Scientist: The target is a bacterial DUF1801 domain-containing protein, with this sequence: MTDNQKTDVDAFLRDTQLVSPENHALIIAIRDMFRKADASFGETIKYGGLVFMSGKDLVGGIFVYRKHLSIEFSVGAGFADPDGFLEGKGKHRRHLKIRTMADLEAKKVATYIAQTVPETGAP

The starting minibinder is: QKESENKLSKKNVKSYEELLKEIKEEIKKTKNKEAKKKLKELYKRVKKWLKEGPEFPGAIPMYWDVFVRLVEKLQ

Co-folded model of the target and the binder:
């Protein structure tokens, strides 16, 4: 992560803290889940949200809406989703709507974030 | 254009343009040097995101809220 990208992320987090400490806490928790899934993900701000990069590929992101936070997955249509928590009608992109800290466990967010990382020796 | 881009253009671009106008007007009125600096920084960020386009169009309400809080906090 470059110094400019770090500055952009810091500004985004400051902005979320200013308007919603609850969303700030959610973003921190979700970012930690992405970092645990793959410590090499690049972090930057695009489209007004925090996005995670595998090389030059945007694999996911966190976007703040008025009544919820959206965790977006660029190729979420290919994810295992046995409980049907993923939403979205796009060809590839899916998302999870998050409103509270309890939603992170209730919607099994970490299991979806883990699917952003290809397996070693990927098929 | 992609459908998601069209939806952003119809609603969120107008809202970003309105937000940029309001920030610019507040910069002219603000006497506090720190307040003026923070408003200029917000203006540049929102303008950048308007140029990046509509990939995730739902974020605009947050930046309206940031603007309102900066005006309240710095007055």
């Amino acid at each position: 992560m470059t110094d400019n990208q770090k500055t952009d992320v810091d500004a985004f987090l400051r902005d979320t803290q200013l308007v919603s400490p609850e969303n700030h806490a959610l973003i921190i928790a979700i970012r930690d889940m992405f970092r645990k899934a793959d410590a090499s993900f690049g972090e930057t701000i695009k489209y007004g949200g925090l996005v995670f990069m595998s090389g030059k590929d945007l694999v996911g992101g966190i976007f703040v809406y008025r009544k919820h936070l959206s965790i977006e997955f660029s190729v979420g249509a290919g994810f295992a989703d046995p409980d049907g928590f993923l939403e979205g009608k796009g060809k590839h992109r899916r998302h999870l709507k998050i409103r509270t800290m309890a939603d992170l466990e209730a919607k099994k967010v970490a299991t979806y974030i883990a699917q952003t990382v290809p397996e070693t020796g990927a098929p | 254009q992609k459908e998601s881009e069209n939806k952003l253009s119809k609603k969120n671009v107008k809202s970003y343009e309105e937000l940029l106008k309001e920030i610019k007007e507040e910069i002219k009125k603000t006497k506090n040097k720190e307040a003026k600096k923070k408003l200029k920084e917000l203006y540049k960020r929102v303008k950048k995101w308007l140029k990046e386009g509509p990939e995730f169009p739902g974020a605009i309400p947050m930046y309206w809220d940031v603007f309102v809080r900066l005006v309240e906090k710095l007055q």

Colleague: All the structures and outcomes here are computed predictions, judged at the binding interface, and none is a measurement.

Scientist: What do Y16W, in the binder's first helix, and P61Q, in its third, do together?

Colleague: They are predicted to strengthen binding greatly, and this becomes the working design. P61 only rests against the target's R66, whereas glutamine also hydrogen-bonds to it. Y16 has no steady target contact, and W16 just grazes the target's Y47. The new hydrogen bond plausibly helps, but the substitutions arrive together, so neither can take the credit.

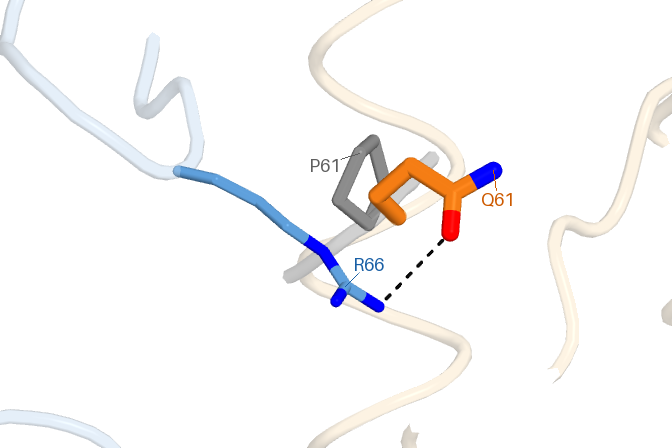
P61Q beside the target's R66, with the old side chain in gray, the new one in orange and target residues in blue. Dashes in these pictures mark polar contacts in a single prediction; only those that persist from model to model count as bonds in the text.

Scientist: How about R45K in the second helix, with Y63A in the third?

Colleague: Predicted binding is sharply reduced, and the binder has no reliable placement on the target. In the working design, R45 touches the target's A11 and forms a salt bridge with its D15. The binder's Y63 lies against the target's G48 and hydrogen-bonds to its backbone. Lysine keeps a positive charge while alanine removes a whole ring, so I suspect Y63A, though this pair cannot settle it.

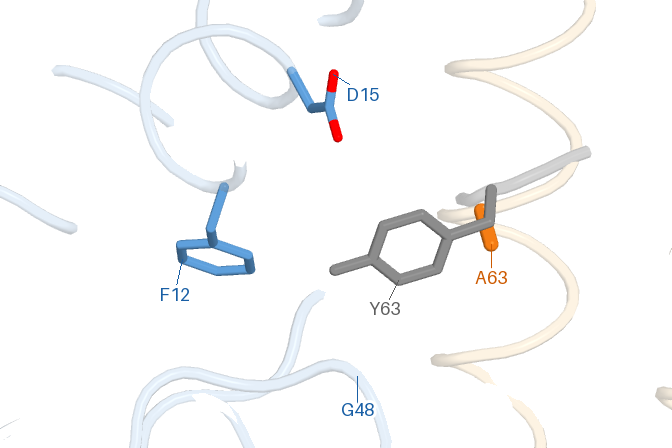
Y63A laid onto the earlier design's pose, with the target's F12, D15 and G48.

Scientist: And Y63N alone?

Colleague: It is predicted to be severely damaging, again leaving the pose uncertain. This time position 63 alone is responsible. Glycine has no side chain, so the target's backbone at G48 is open to a broad ring with a hydrogen-bond donor. Asparagine can donate too, but is probably too short and small to replace tyrosine there.

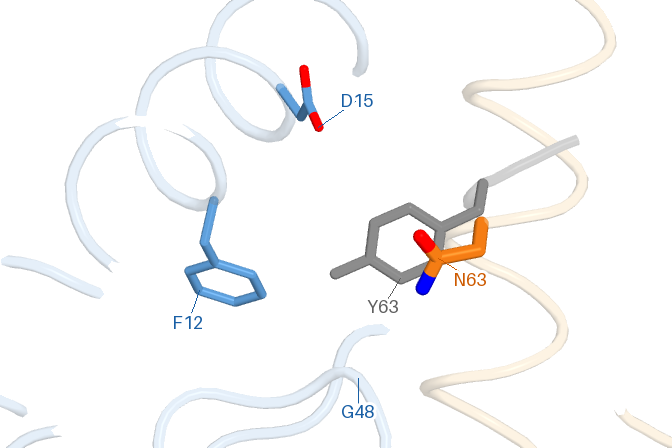
Y63N with the target's F12, D15 and G48.

Scientist: Suppose we combine E52M in the second helix, F56L in the following loop, and Y63S.

Colleague: That design badly underperforms in silico, and no dependable pose emerges. In the working design, E52 touches the target's K46 and Y47 and hydrogen-bonds to the Y47 backbone, which methionine's side chain is ill suited to do. F56 sits against the target's Y47, F63, E72 and R93. Losing the ring at binder position 63 might be enough, but the effects cannot be separated.

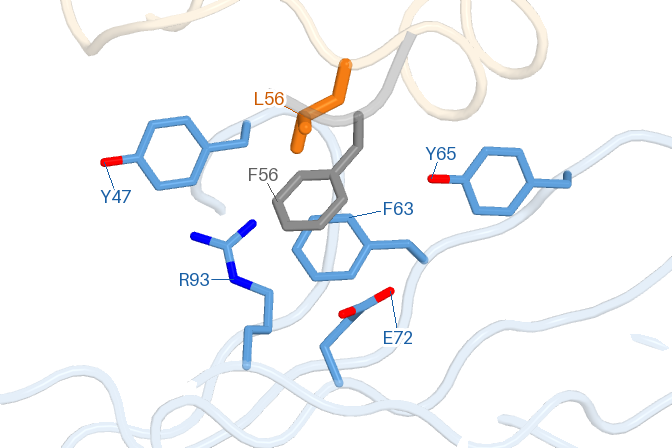
F56L with the target's Y47, F63, Y65, E72 and R93.

Scientist: What happens with W49I, in the second helix?

Colleague: Predicted binding is improved, and the working design now carries I49. Tryptophan touches the target's I45, Y47 and G48, while isoleucine keeps Y47 and G48. Elsewhere, the binder's M62 loses the target's D15, and the binder's D65 loses its salt bridge to the target's R66. Those losses do not explain a gain. Perhaps a compact hydrophobic side chain fits more easily against this loop.

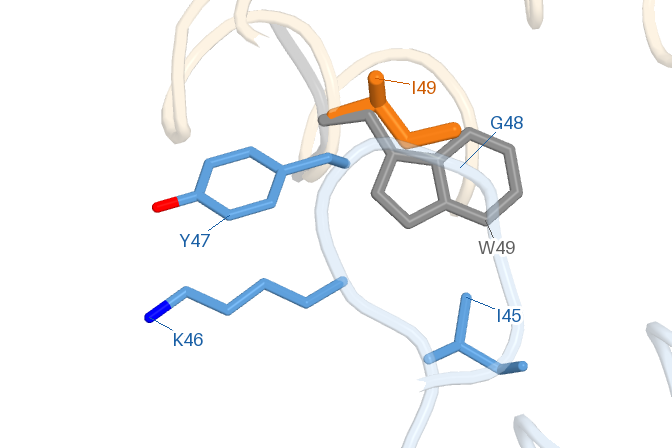
W49I with the target's I45, K46, Y47 and G48.

Scientist: What does F56L do by itself?

Colleague: It is predicted to weaken binding, so F56 stays. Phenylalanine reaches the target's Y47, F63, E72 and R93, but leucine holds on to F63 alone. The likely cost is that leucine gives up the ring's broad contact and offers nothing in exchange.

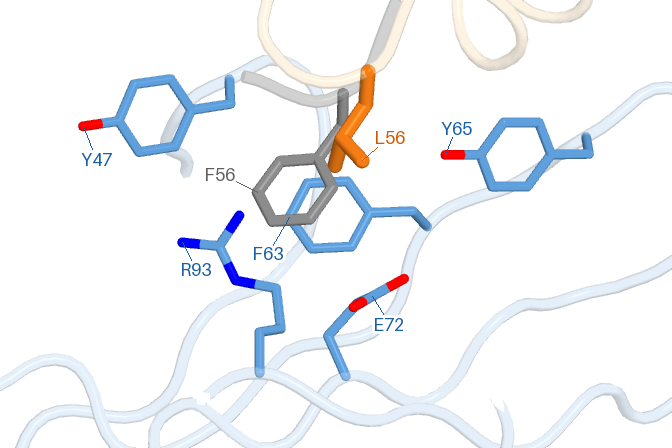
F56L with the target's Y47, F63, Y65, E72 and R93.

Scientist: Next, take P54K in the loop, with M62W and L70K in the third helix.

Colleague: The combination is predicted to be advantageous, and all three enter the working design. M62 touches the target's F12 and V64, whereas the larger tryptophan spreads over T16, V19, S20, V64 and Y65. L70 has no steady partner, but lysine forms a salt bridge with the target's D15. Neither residue at position 54 makes a stable contact, and the binder's D65 regains its salt bridge to the target's R66. Wider packing and charge pairing may both contribute.

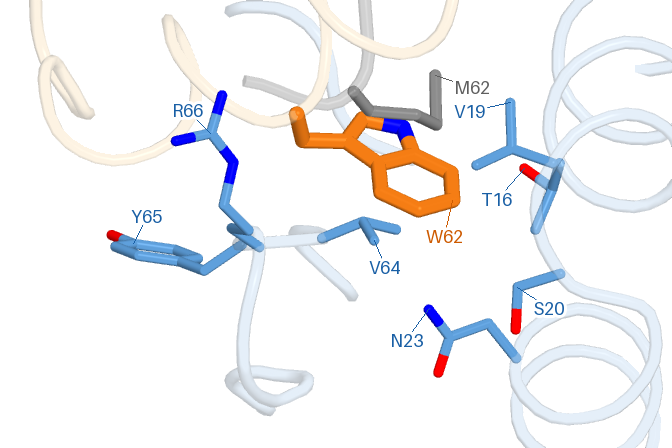
M62W with the target's T16, V19, S20, N23, V64, Y65 and R66.

Scientist: What about A59V and Y63W in the third helix, plus Q75G at the binder's end?

Colleague: Predicted binding is essentially unchanged, so the working design stands. A59 only brushes the target's V64 and Y65, while valine nestles against its F63 and Y65. W63 preserves tyrosine's packing and backbone hydrogen bond at the target's G48, and also reaches F12. Position 75 stays clear of the target. Tryptophan, another large ring with a donor, seems able to do tyrosine's job.

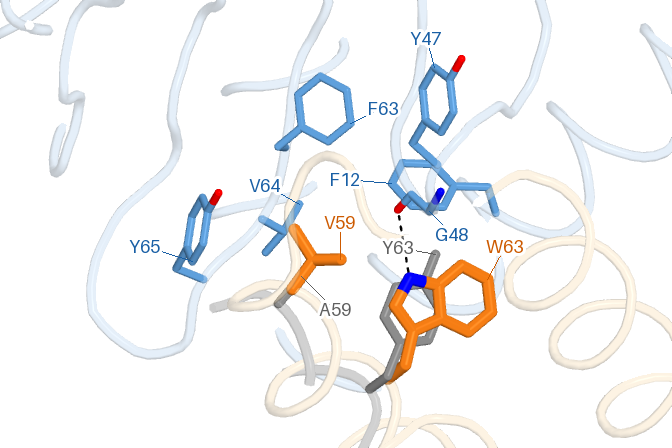
Y63W and A59V with the target's F12, Y47, G48, F63, V64 and Y65.

Scientist: And if A59V is the only substitution?

Colleague: It is predicted to be tolerated, with no clear gain, and is not kept here. Valine again meets the target's F63 and Y65. The binder's K11 and N12 gain hydrogen bonds to the target's R66, but Q61 loses its own, and W62 leaves the target's V19. These shifts may cancel out.

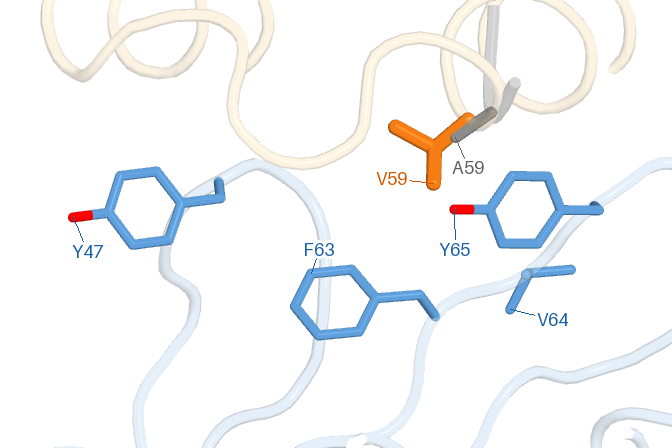
A59V with the target's Y47, F63, V64 and Y65.

Scientist: How does Q61K fare?

Colleague: Predicted binding stays about level, and Q61 remains. Both residues lie against the target's R66 and make a backbone hydrogen bond with it. A lysine beside an arginine might seem unfavorable, but its flexibility may let the charges stay apart.

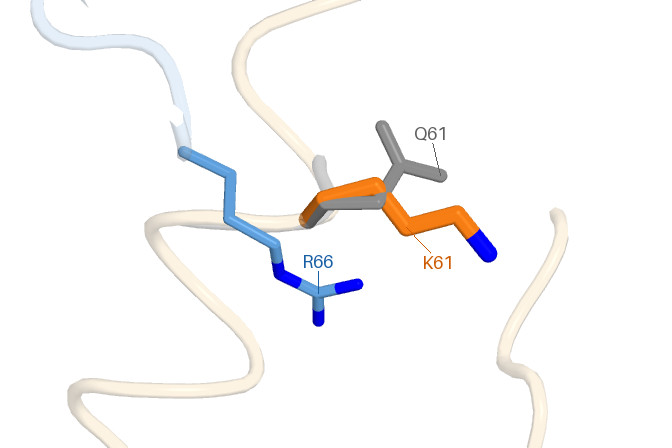
Q61K beside the target's R66.

Scientist: Now consider W62V, R69K and K70L, all in the third helix.

Colleague: This design underperforms in silico and is set aside. Of tryptophan's broad patch on the target, valine retains only V64. L70 loses lysine's salt bridge to the target's D15 and finds no steady replacement. K69 touches the target's L18 and V19 just as arginine does, so positions 62 and 70 are the likelier causes.

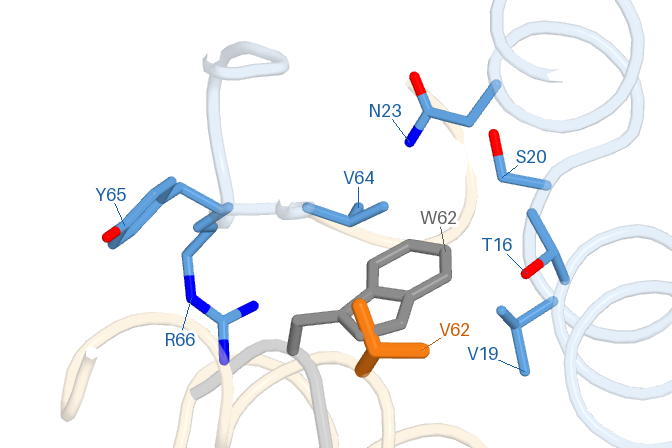
W62V with the target's T16, V19, S20, N23, V64, Y65 and R66.

Scientist: What comes of I49W, W62Y and K70L?

Colleague: They are predicted to weaken binding substantially, and none is kept. W49 adds the target's I45 and Y47 to isoleucine's contact with G48. Y62 hydrogen-bonds to the target's T16 and keeps V19 and V64, but loses S20 and Y65. L70 trades the D15 salt bridge for contact with the target's L18, and the binder's K54 comes near the like-charged R93 of the target. Restoring W49 undoes an earlier gain, though any of the three could contribute.

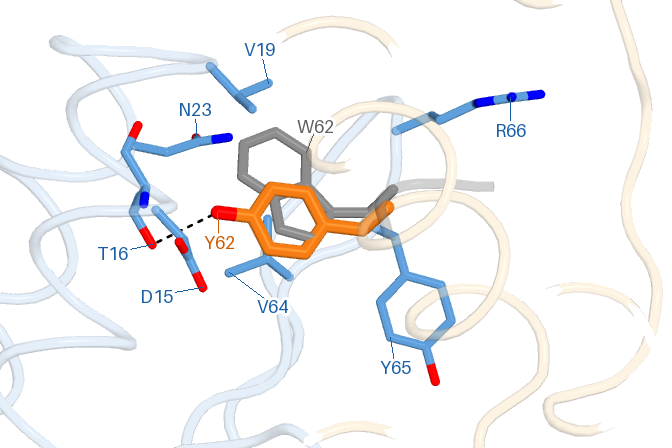
W62Y with the target's D15, T16, V19, N23, V64, Y65 and R66.

Scientist: What about K44R in the second helix, together with F56N and A59V?

Colleague: That set outperforms the working design in silico and replaces it. K44 has no steady contact, whereas arginine forms a salt bridge with the target's D8, as the binder's K48 now does too. N56 gives up phenylalanine's contacts but hydrogen-bonds to and rests against the target's Y65, a replacement that leucine never offered. V59 meets the target's G48, F63 and Y65, where alanine made only glancing contact. Since A59V alone was neutral, the gain probably involves one or both other substitutions, perhaps in concert with valine.

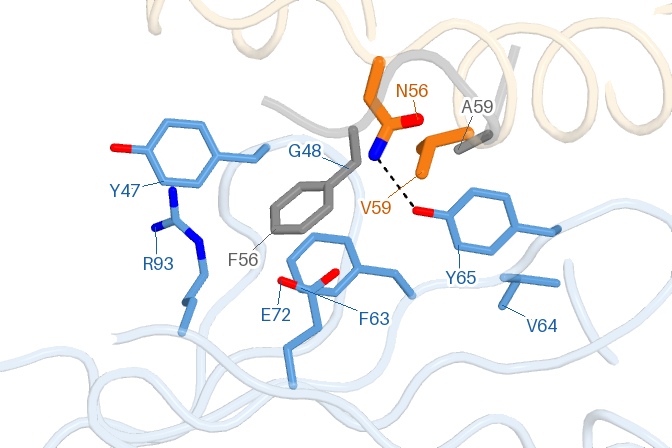
F56N and A59V with the target's Y47, G48, F63, V64, Y65, E72 and R93.

Scientist: What does Y63W do alone in this background?

Colleague: Predicted binding hardly moves, so tyrosine stays. Tryptophan keeps the packing and backbone hydrogen bond at the target's G48 and adds F12. Meanwhile the binder's R45 and W62 lose touch with the target's D8 and D15, respectively. The extra ring surface brings no evident net benefit.

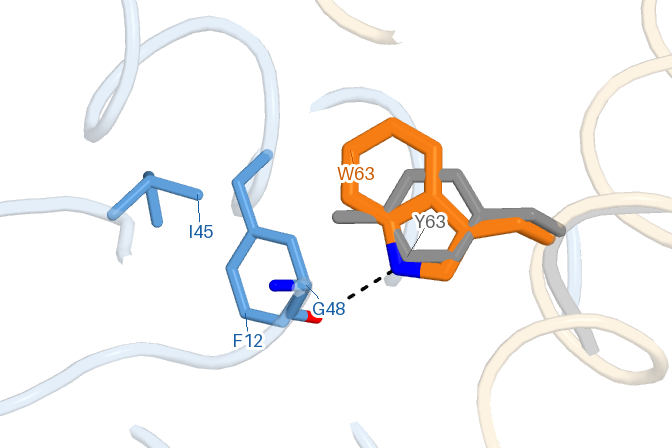
Y63W with the target's F12, I45 and G48.

Scientist: How about G58V, Q61Y and K70Y, along the third helix?

Colleague: They are predicted to be highly damaging and are dropped. V58 presses on the target's Y65, which glycine only skims, and Y61 touches the target's R66 as glutamine does. Y70 contacts the target's D15 and L18, but offers D15 a neutral hydrogen bond in place of a salt bridge. The binder's K48 also loses its salt bridge to the target's D8. Lost charge pairing or crowding at position 58 could be responsible, but neither is isolated.

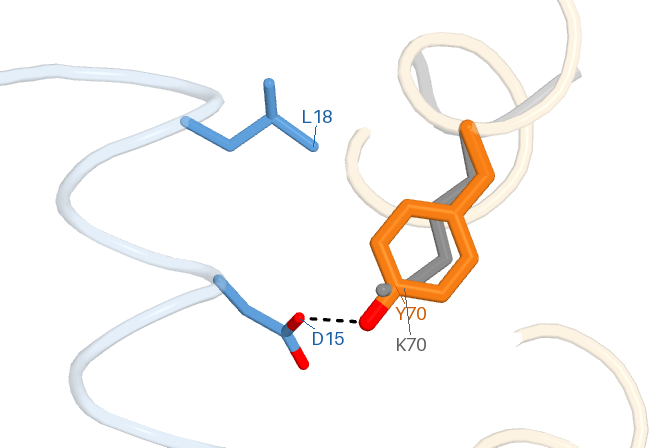
K70Y with the target's D15 and L18.

Scientist: And E5L near the binder's start, K38V in the second helix, and Q61K?

Colleague: Predicted binding is much the same, and the working design is retained. Positions 5 and 38 have no steady target contact before or after. Lysine at 61 lies against the target's R66 as glutamine does, in keeping with its earlier neutral result.

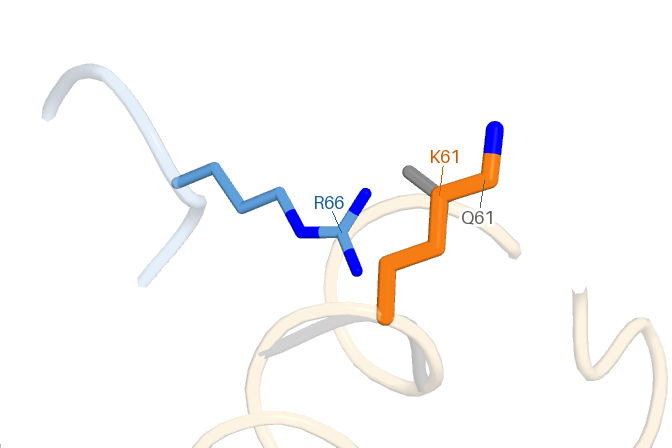
Q61K beside the target's R66.

Scientist: What do E18Q in the first helix, and Y63W and L74Y in the third, give?

Colleague: They are predicted to be tolerated without improving binding, so they are not carried forward. Binder positions 18 and 74 make no lasting target contact with either residue. W63 again keeps tyrosine's interactions with the target's G48 and adds F12.

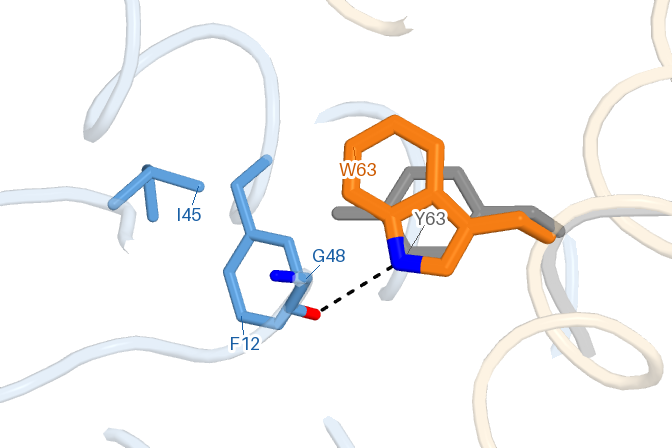
Y63W with the target's F12, I45 and G48.

Scientist: Which design is best overall?

Colleague: The one carrying Y16W, K44R, W49I, P54K, F56N, A59V, P61Q, M62W and L70K. It is predicted to bind far better than the start, with a confidently modelled interface. Its sequence is: QKESENKLSKKNVKSWEELLKEIKEEIKKTKNKEAKKKLKELYRRVKKILKEGKENPGVIQWYWDVFVRKVEKLQ

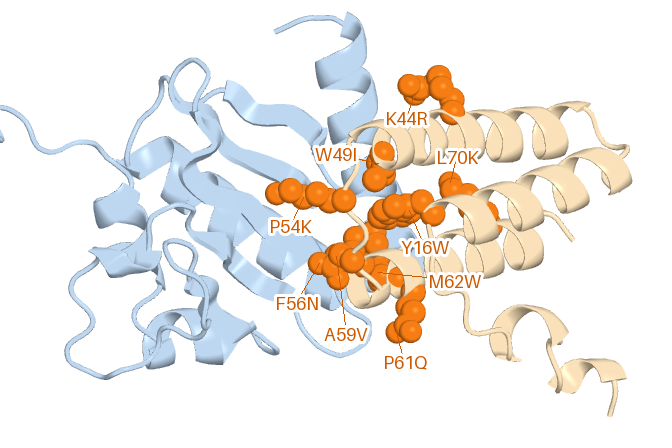
The whole final complex, with the target in pale blue, the binder in pale orange and side chains that differ from the start as orange spheres.

Scientist: So what does this target want from a binder?

Colleague: The predictions most clearly favor a large aromatic donor at binder position 63, tyrosine or tryptophan, against the target's G48 backbone. Nearby, they prefer isoleucine to tryptophan at 49, while the binder's E52 hydrogen-bonds to the target's Y47 backbone.

With less certainty, since the substitutions come in groups, they favor tryptophan at 62 across the target's T16, V64 and Y65, and positive side chains facing its acidic helix: R44 and K48 toward D8, R45 and K70 toward D15. At 56, phenylalanine's broad packing or, alongside R44 and V59, asparagine's hydrogen bond to the target's Y65 is suitable. Position 61 accepts glutamine or lysine beside the target's R66.

They argue against small side chains at 63 and leucine at 56, and more tentatively against shrinking W62 or removing the charge at 70. Added bulk and added contacts do not by themselves improve predicted binding.